The starting design is a nanobody of 118 residues, modelled against a DUF4286 family protein from a Chloroflexota bacterium.

Target sequence: MATKKGNGLLMVYSDVAAEDDEEYNRWYNEEHIPERLSIPGVLNAARYEAVQGGPRYLACYELESAETWYSAAWQKWLDEPTEWSKRMSPSVIGTAYIRNLYTRIYPDILSEEIRTIRNVTRSSCGPDVSTRRDRRKI

Starting nanobody: QVQLVETGGGLVQPGGSLKLSCAASGSTESIDAMGWYRQAPGKQRELVATMLSSGSIISEDSVKGRFTISRDNAKNTVYLQMNSLKPEDTAVYYCNAQAFRYSGGRYWGQGTQVTVSS

Predicted structure:
Amino acid sequence: MATKKGNGLLMVYSDVAAEDDEEYNRWYNEEHIPERLSIPGVLNAARYEAVQGGPRYLACYELESAETWYSAAWQKWLDEPTEWSKRMSPSVIGTAYIRNLYTRIYPDILSEEIRTIRNVTRSSCGPDVSTRRDRRKI
Amino acid sequence: QVQLVETGGGLVQPGGSLKLSCAASGSTESIDAMGWYRQAPGKQRELVATMLSSGSIISEDSVKGRFTISRDNAKNTVYLQMNSLKPEDTAVYYCNAQAFRYSGGRYWGQGTQVTVSS
């Protein structure tokens, strides 16, 4: 199976005031990222801090497709945020806030399908070849 | 501020057609997506179709081939042509506009009823 499969990318850029920074990062890392990762079609999520340019923060979500953001599951979280999210969301406390939603144009989905087809048709003729056991002990 | 006005709902027999219209007014230059969601009695609101500023279309699989979304940029208006309507399409259809670049950027119309009844 491919480790990354998706045609969608959501990028959320933000700045916050200095006094909000510590709680903003705790909210994002402890509640919000796990919450987003729980949504069907969210494949991966990570946060970044700018070393050049801005806004200072970027949350990057790898999605099955752009449709994932529009799914009922995602929209329900937007309609019914937690109390912490009501206070800490970048749309509420951000001094800058930008979201962009993208669809993948390269490489195309055929490369993902080719890898998937190969995995389905692969056969193994023998027991586990455990050459790595020489390196690892229990 | 963005205001959305839907028109075109109504009562139609199975197999019939309707065309919904949604006109946006106000600060529309920030809008990155416009489209429709629907909510049937006792169900959650769900995506029907949306058109992104890029021209890309996202639509629910159950309506593909039957519903067509289009846009008139000069009028800030999107249309939903609904063909081959089924009783399962009965719902309130809400226009939605989204501005991904700016805070507070989700806007809803008041909804228009579509009823497909034999």
């Amino acid at each position: 199976m491919a480790t990354k499969k998706g045609n969608g990318l959501l990028m959320v850029y933000s700045d916050v005031a200095a006094e909000d920074d510590e709680e903003y990062n705790r909210w994002y890392n402890e509640e919000h990222i796990p919450e987003r990762l729980s949504i069907p079609g969210v494949l991966n999520a990570a946060r970044y801090e700018a070393v050049q340019g801005g806004p200072r923060y970027l949350a990057c979500y790898e999605l099955e497709s752009a449709e994932t953001w529009y799914s009922a599951a995602w929209q329900k979280w937007l309609d019914e945020p937690t109390e912490w999210s009501k206070r800490m969301s970048p749309s509420v406390i951000g001094t800058a806030y930008i979201r962009n939603l993208y669809t993948r144009i390269y490489p195309d989905i055929l490369s993902e399908e080719i890898r998937t087809i190969r995995n389905v048709t692969r056969s193994s003729c023998g027991p586990d070849v455990s050459t790595r056991r020489d390196r690892r002990k229990i | 501020q963005v205001q959305l006005v839907e028109t075109g709902g109504g009562l139609v027999q199975p197999g019939g057609s309707l065309k919904l219209s949604c006109a946006a007014s106000g600060s529309t230059e920030s809008i990155d997506a416009m489209g429709w969601y629907r909510q049937a009695p006792g169900k959650q609101r769900e995506l029907v179709a949306t058109m992104l500023s890029s021209g890309s279309i996202i639509s629910e699989d159950s309506v593909k081939g039957r519903f067509t979304i289009s846009r008139d940029n000069a009028k800030n208006t999107v249309y939903l042509q609904m063909n081959s309507l089924k009783p399962e399409d009965t719902a309130v259809y809400y226009c939605n506009a989204q501005a991904f670049r700016y805070s507070g950027g989700r806007y809803w119309g008041q909804g228009t009823q579509v009823t497909v009844s034999s």

With each chain numbered sequentially, the binder's framework residue L47 and CDR2 residues T50, L52 and I58 gather around Y70, on a target helix. From CDR3, Q98 and F100 lie against the target's W69, F100 also reaches the strand bearing R99 and L101, and R106 pairs with the target's D79. All structures and binding changes here are computed, not measured.

The first candidate is F100Y/G104R/R106Y, all in CDR3. F100 packs against the target's W69, R99 and L101, and G104 has no steady partner. R106 hydrogen-bonds to the target's Q75, leans on L78 and forms a salt bridge with D79. So changed, the binder is predicted to bind far less readily. No reliable pose emerges. Losing the charge pair could contribute, but the three changes cannot be separated, and the starting design remains the current lead.

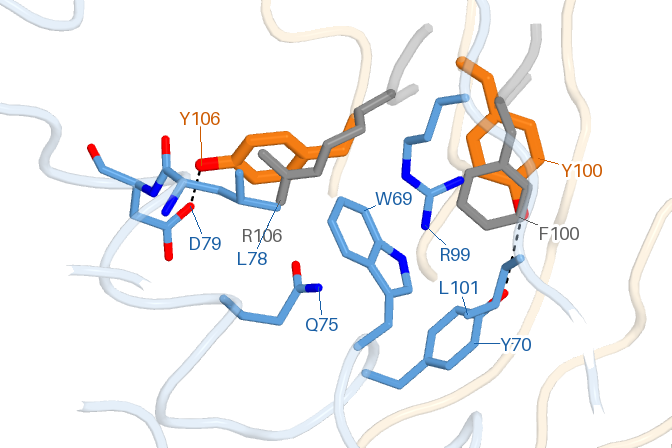
F100Y and R106Y near the target's W69, Q75, D79 and R99, with old side chains gray, new ones orange and target residues blue. The close-ups each come from a single predicted structure, whose polar contacts are dashed; the text counts only contacts that most of the models share.

Next comes L52Y/R101V/S103P. L52 rests on the target's Y70, R101 grazes target residues 97 to 100, and S103 meets the target's S91 and Y97. The predicted result is a large setback. The model cannot place this binder with confidence; a bulkier residue beside Y70 or a proline stiffening CDR3 might be responsible.

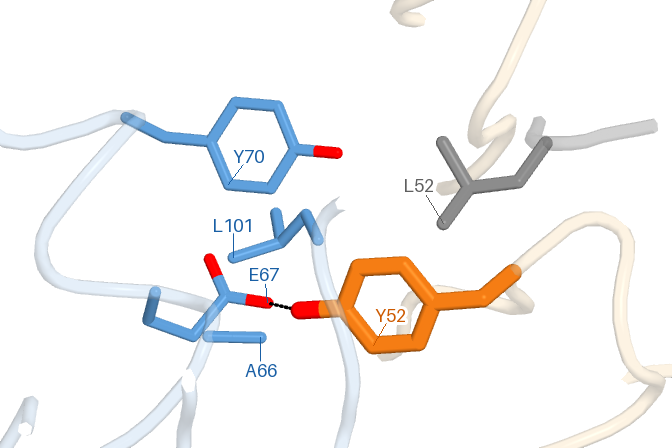
L52Y beside the target's A66, E67, Y70 and L101.

In I31L/Y102R/S103E, I31 of CDR1 has no steady contact, Y102 just brushes the target's Y97, and S103 sits against the target's S91 and Y97. Against the current lead, modelled binding is stronger. E103 hydrogen-bonds to the target's S91, and the binder's Q98 gains a bond to the target's Q75. L31 makes no steady contact and R102 only skims the target's R99. The new hydrogen bonds are a plausible explanation, though no change is tested alone. All three carry forward into the new lead.

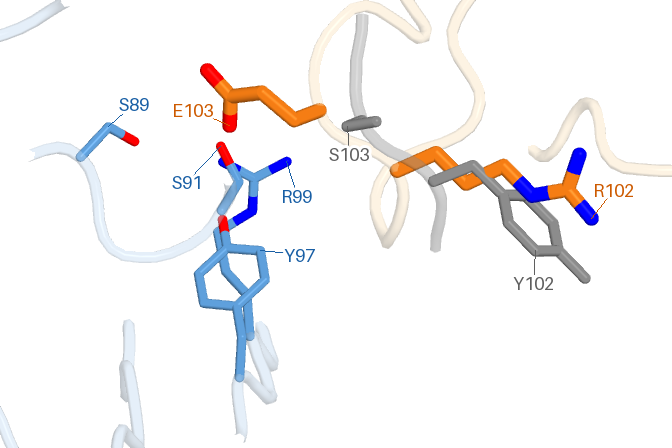
S103E and Y102R near the target's S89, S91, Y97 and R99, with the old binder laid onto the new pose.

L52M alters a CDR2 leucine that packs on the target's Y70. With it, the modelled complex seems more loosely bound. Methionine hardly reaches the ring, and the binder's E103 loses its bond to the target's S91. A branched leucine probably fills this spot better than a flexible, unbranched chain, and L52 stays.

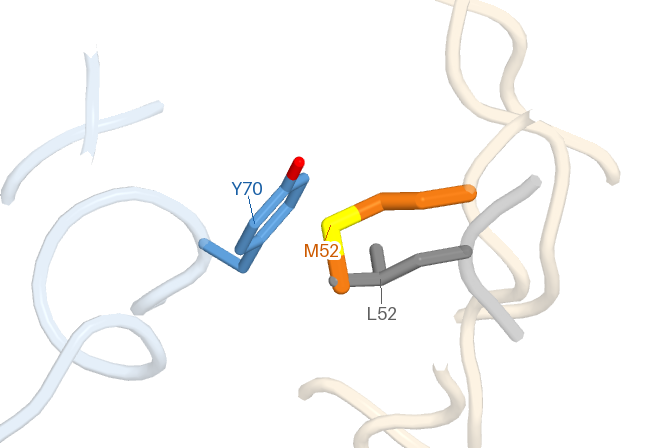
L52M beside the target's Y70.

A33L/S59A/R106L involves A33, a CDR1 residue touching the target's Y70; S59, which has no steady contact; and R106, with its links to the target's Q75, L78 and D79. This variant is predicted to bind far less tightly than the current lead. It has no dependable pose. Leucine cannot supply arginine's polar bonds and may be too large at position 33, but either explanation is an inference.

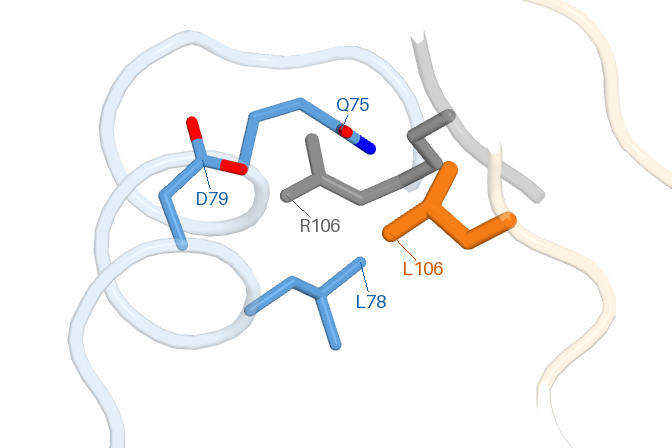
R106L near the target's Q75, L78 and D79.

F100M replaces a ring that, in the current lead, packs against the target's W69, R99, N100 and L101, while its backbone hydrogen-bonds to R99. Following this change, predicted binding is reduced. Methionine still touches W69, R99 and L101, but the N100 contact and backbone bond disappear, as does the binder's E103 bond to the target's S91. Being hydrophobic seems insufficient here; the flat, rigid ring may help hold the loop in place.

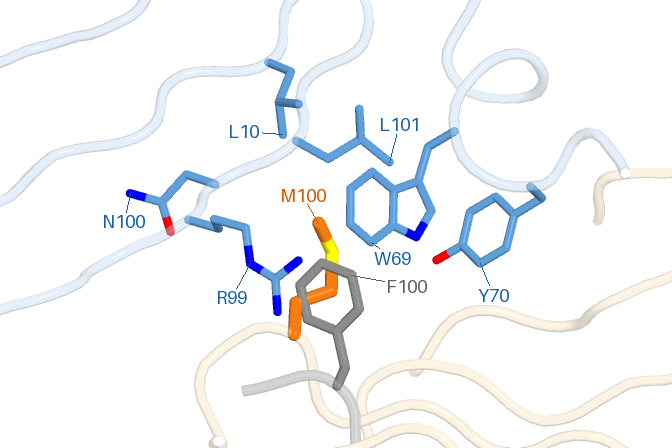
F100M among the target's L10, W69, Y70, R99, N100 and L101.

A33G removes the methyl group that touches the target's Y70. The binder is now expected to bind less readily. Glycine makes no steady contact. The binder's L47 picks up packing on Y70, but its Q98 trades hydrogen bonds to the target's W69 and Q75 for simple packing on W69, and E103 lets go of the target's S91. One small group apparently helps seat a much wider surface.

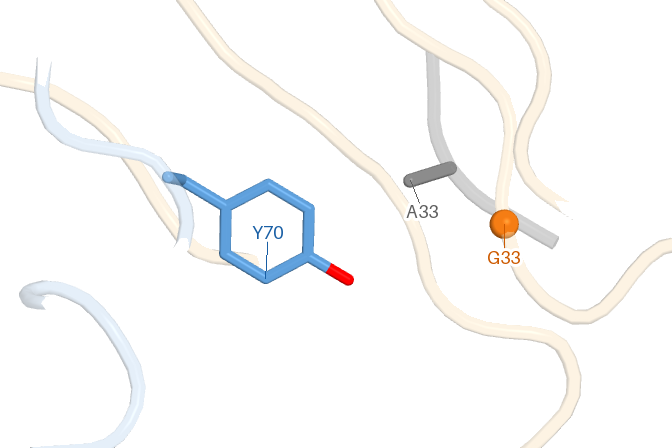
A33G beside the target's Y70.

I58F/F100N/R106Y changes three contacting residues: I58 lies on the target's E67 and Y70, F100 spans W69 and the target strand, and R106 holds the target's Q75, L78 and D79. In the prediction, this is a major setback. No trustworthy pose is found. Giving up both the phenyl ring and the salt bridge is a likely cause, though each change's share is unknown.

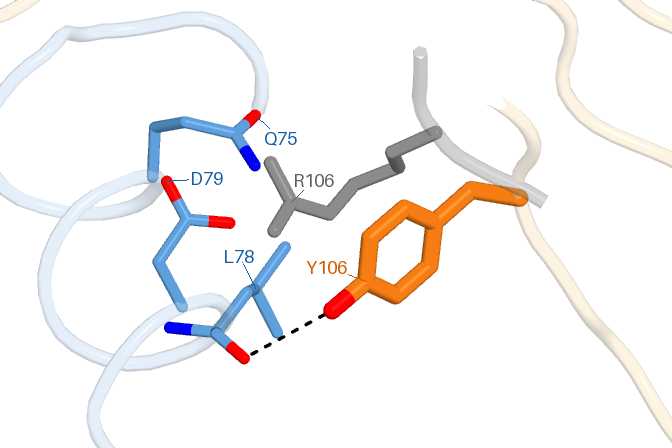
R106Y near the target's Q75, L78 and D79.

In S53R/R102Y/G105D, neither S53 nor G105 has a steady contact, and R102 only grazes the target's R99. Compared with the current lead, computed binding is weaker. R53 and D105 find no partners, and the restored Y102 brushes the target's Y97. The binder's R106 gains a bond to the backbone of the target's L78, while E103 loses its bond to S91 on the target. Any effect is probably indirect, perhaps through the shape of CDR3.

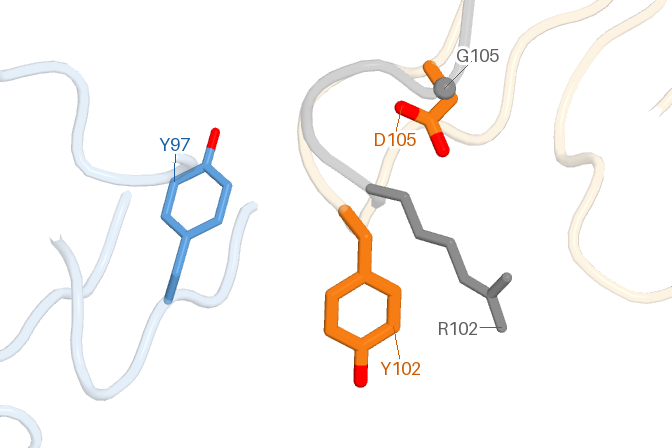
R102Y and G105D near the target's Y97.

F100G takes away the side chain lying against the target's W69, R99, N100 and L101. With this change, the predicted complex seems far more loosely bound. Glycine has no steady contact, and the binder's Q98 and E103 lose their hydrogen bonds to the target's W69, Q75 and S91. A new bond from its R106 to the target's L78 backbone does not compensate. As a lone change, this is good evidence that F100 anchors the modelled interface.

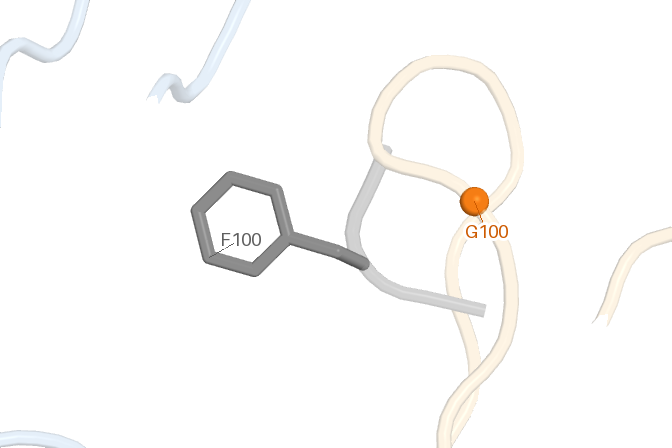
F100G with the old binder laid onto the new pose and no target residue close enough to be drawn.

I58V/F100W/R106D shortens the residue on the target's E67 and Y70, enlarges the ring on its W69, and reverses the charge paired with its D79. The resulting complex is expected to hold together far less tightly than the current lead's. The pose is too uncertain to read. Aspartate could repel D79 and tryptophan might not fit, but neither is tested in isolation.

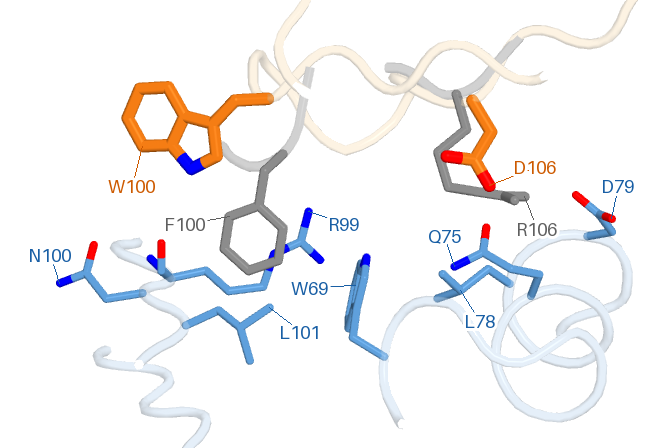
F100W and R106D near the target's W69, Q75, D79 and R99, with the variant laid onto the earlier design's pose.

L52N/F100S/R101N puts small polar residues in place of L52, which touches the target's Y70; F100, on its W69 and strand; and R101, which grazes its N100. Following these changes, modelled binding is reduced. The pose shifts, N52 has no steady contact, and S100 scarcely meets the target's R99. The binder's A33 and Y37 lose their contacts with the target's Y70, and its D61 approaches the target's like-charged E67. N101 does form a backbone-to-backbone bond with the target's R99 and a bond to N100, which may offset part of the lost packing.

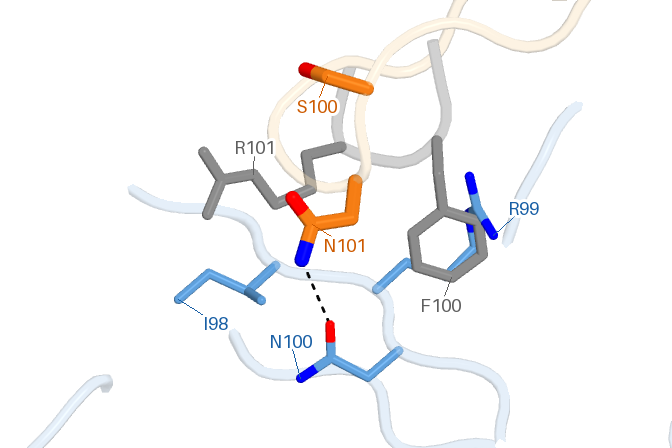
F100S and R101N near the target's I98, R99 and N100, with the old binder laid onto the new pose.

S56G changes a CDR2 serine with no steady target contact. So modified, the binder is predicted to bind less readily. Glycine has no steady contact either, so the contacts do not explain the result. The current lead keeps S56.

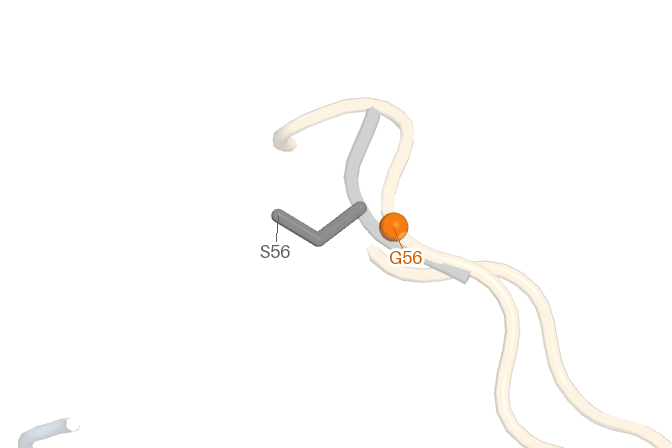
S56G, with no target residue close enough to be drawn.

In E29S/R102D/G105P, E29 and G105 lack steady contacts, and R102 skims the target's R99. The computed outcome is a large setback. D102 forms salt bridges with the target's R36 and R99 and packs on L78, but the pose shifts. The binder's Q98 loses its bond to the target's W69, E103 stops packing on the target's S91, and D61 nears the target's E67. New salt bridges may be a poor bargain when the rest of the interface is displaced, though the proline could also be responsible.

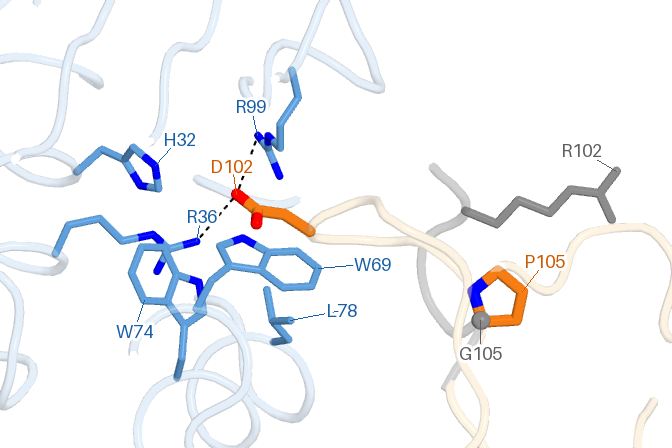
R102D and G105P near the target's R36, W69, L78 and R99, with the old binder laid onto the new pose.

A33S adds a hydroxyl to the alanine touching the target's Y70. Relative to the current lead, predicted binding is weaker. Serine still packs on the ring, so the contacts offer no explanation. Burying a polar group without a partner may carry a cost, and together with A33G this suggests a preference for a small nonpolar side chain.

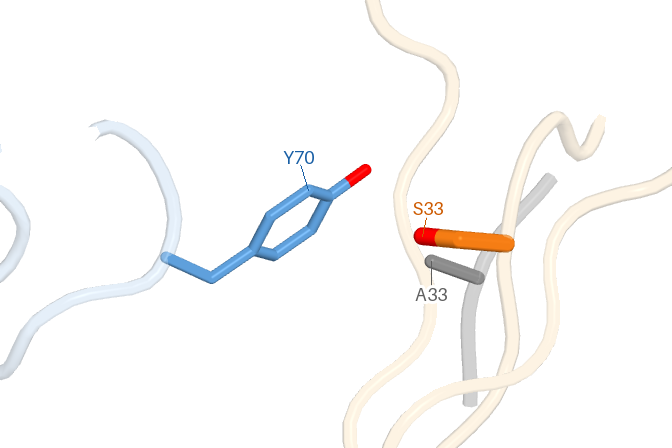
A33S beside the target's Y70.

I58G removes a CDR2 side chain that packs on the target's E67 and Y70. With it, the modelled complex seems more tightly bound. Glycine only just touches E67, but the binder's L47 now packs on Y70, its I57 packs on E67, and its R106 bonds to the backbone of the target's L78. Removing the isoleucine may let its neighbours settle closer to the helix. This candidate becomes the current lead.

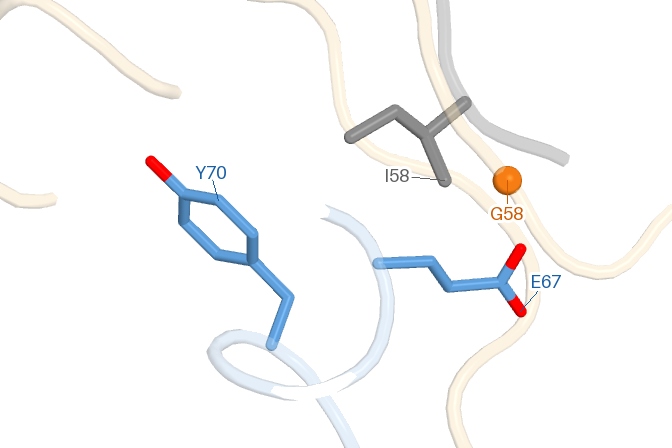
I58G beside the target's E67 and Y70.

F100Y adds a hydroxyl to a ring that now contacts the target's L10, W69, R99, N100 and L101, with a backbone bond to R99. This variant is predicted to bind far less tightly than the current lead. Tyrosine hydrogen-bonds to the target's Y70 and still packs on W69 and R99, but loses L10, N100, L101 and the backbone bond. The binder's R101, E103 and R106 each lose a contact too. Accommodating the hydroxyl probably draws the ring out of its hydrophobic seat, so F100 stays.

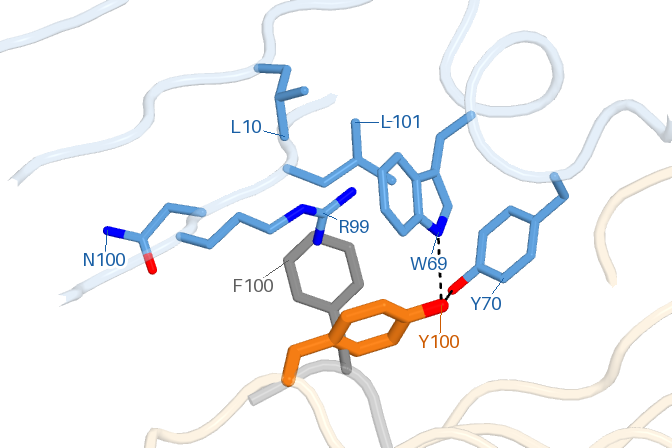
F100Y among the target's L10, W69, Y70, R99, N100 and L101.

The best design overall is I31L/I58G/Y102R/S103E. It is predicted to bind far better than the start, with moderate confidence in the modelled interface.

Final sequence: QVQLVETGGGLVQPGGSLKLSCAASGSTESLDAMGWYRQAPGKQRELVATMLSSGSIGSEDSVKGRFTISRDNAKNTVYLQMNSLKPEDTAVYYCNAQAFRREGGRYWGQGTQVTVSS

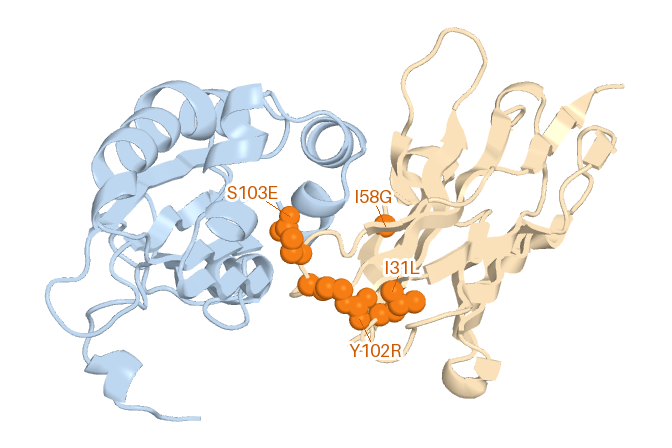
The final complex, with the target pale blue, the binder pale orange and the side chains that differ from the start shown as orange spheres.

On this target, the predictions favor a snug, largely nonpolar cradle for Y70, built from the binder's A33, Y37, L47, T50, L52 and I57. Alanine suits position 33 better than glycine or serine, leucine suits 52 better than methionine, and glycine is preferred to isoleucine at 58. At binder position 100, they favor phenylalanine, lodged among the target's L10, W69 and strand residues 99 to 101; methionine, glycine and tyrosine each do worse on their own.

Around this core, the favored design has polar side chains: Q98 for the target's W69 and Q75, E103 for its S91, and R106 for its Q75, L78 and D79. Every candidate replacing R106 lacks a reliable pose, although all carry other changes too. The predictions argue against giving up that positive charge, stripping the packing from the target's Y70, or trading the fit of the binder's F100 for a new polar bond.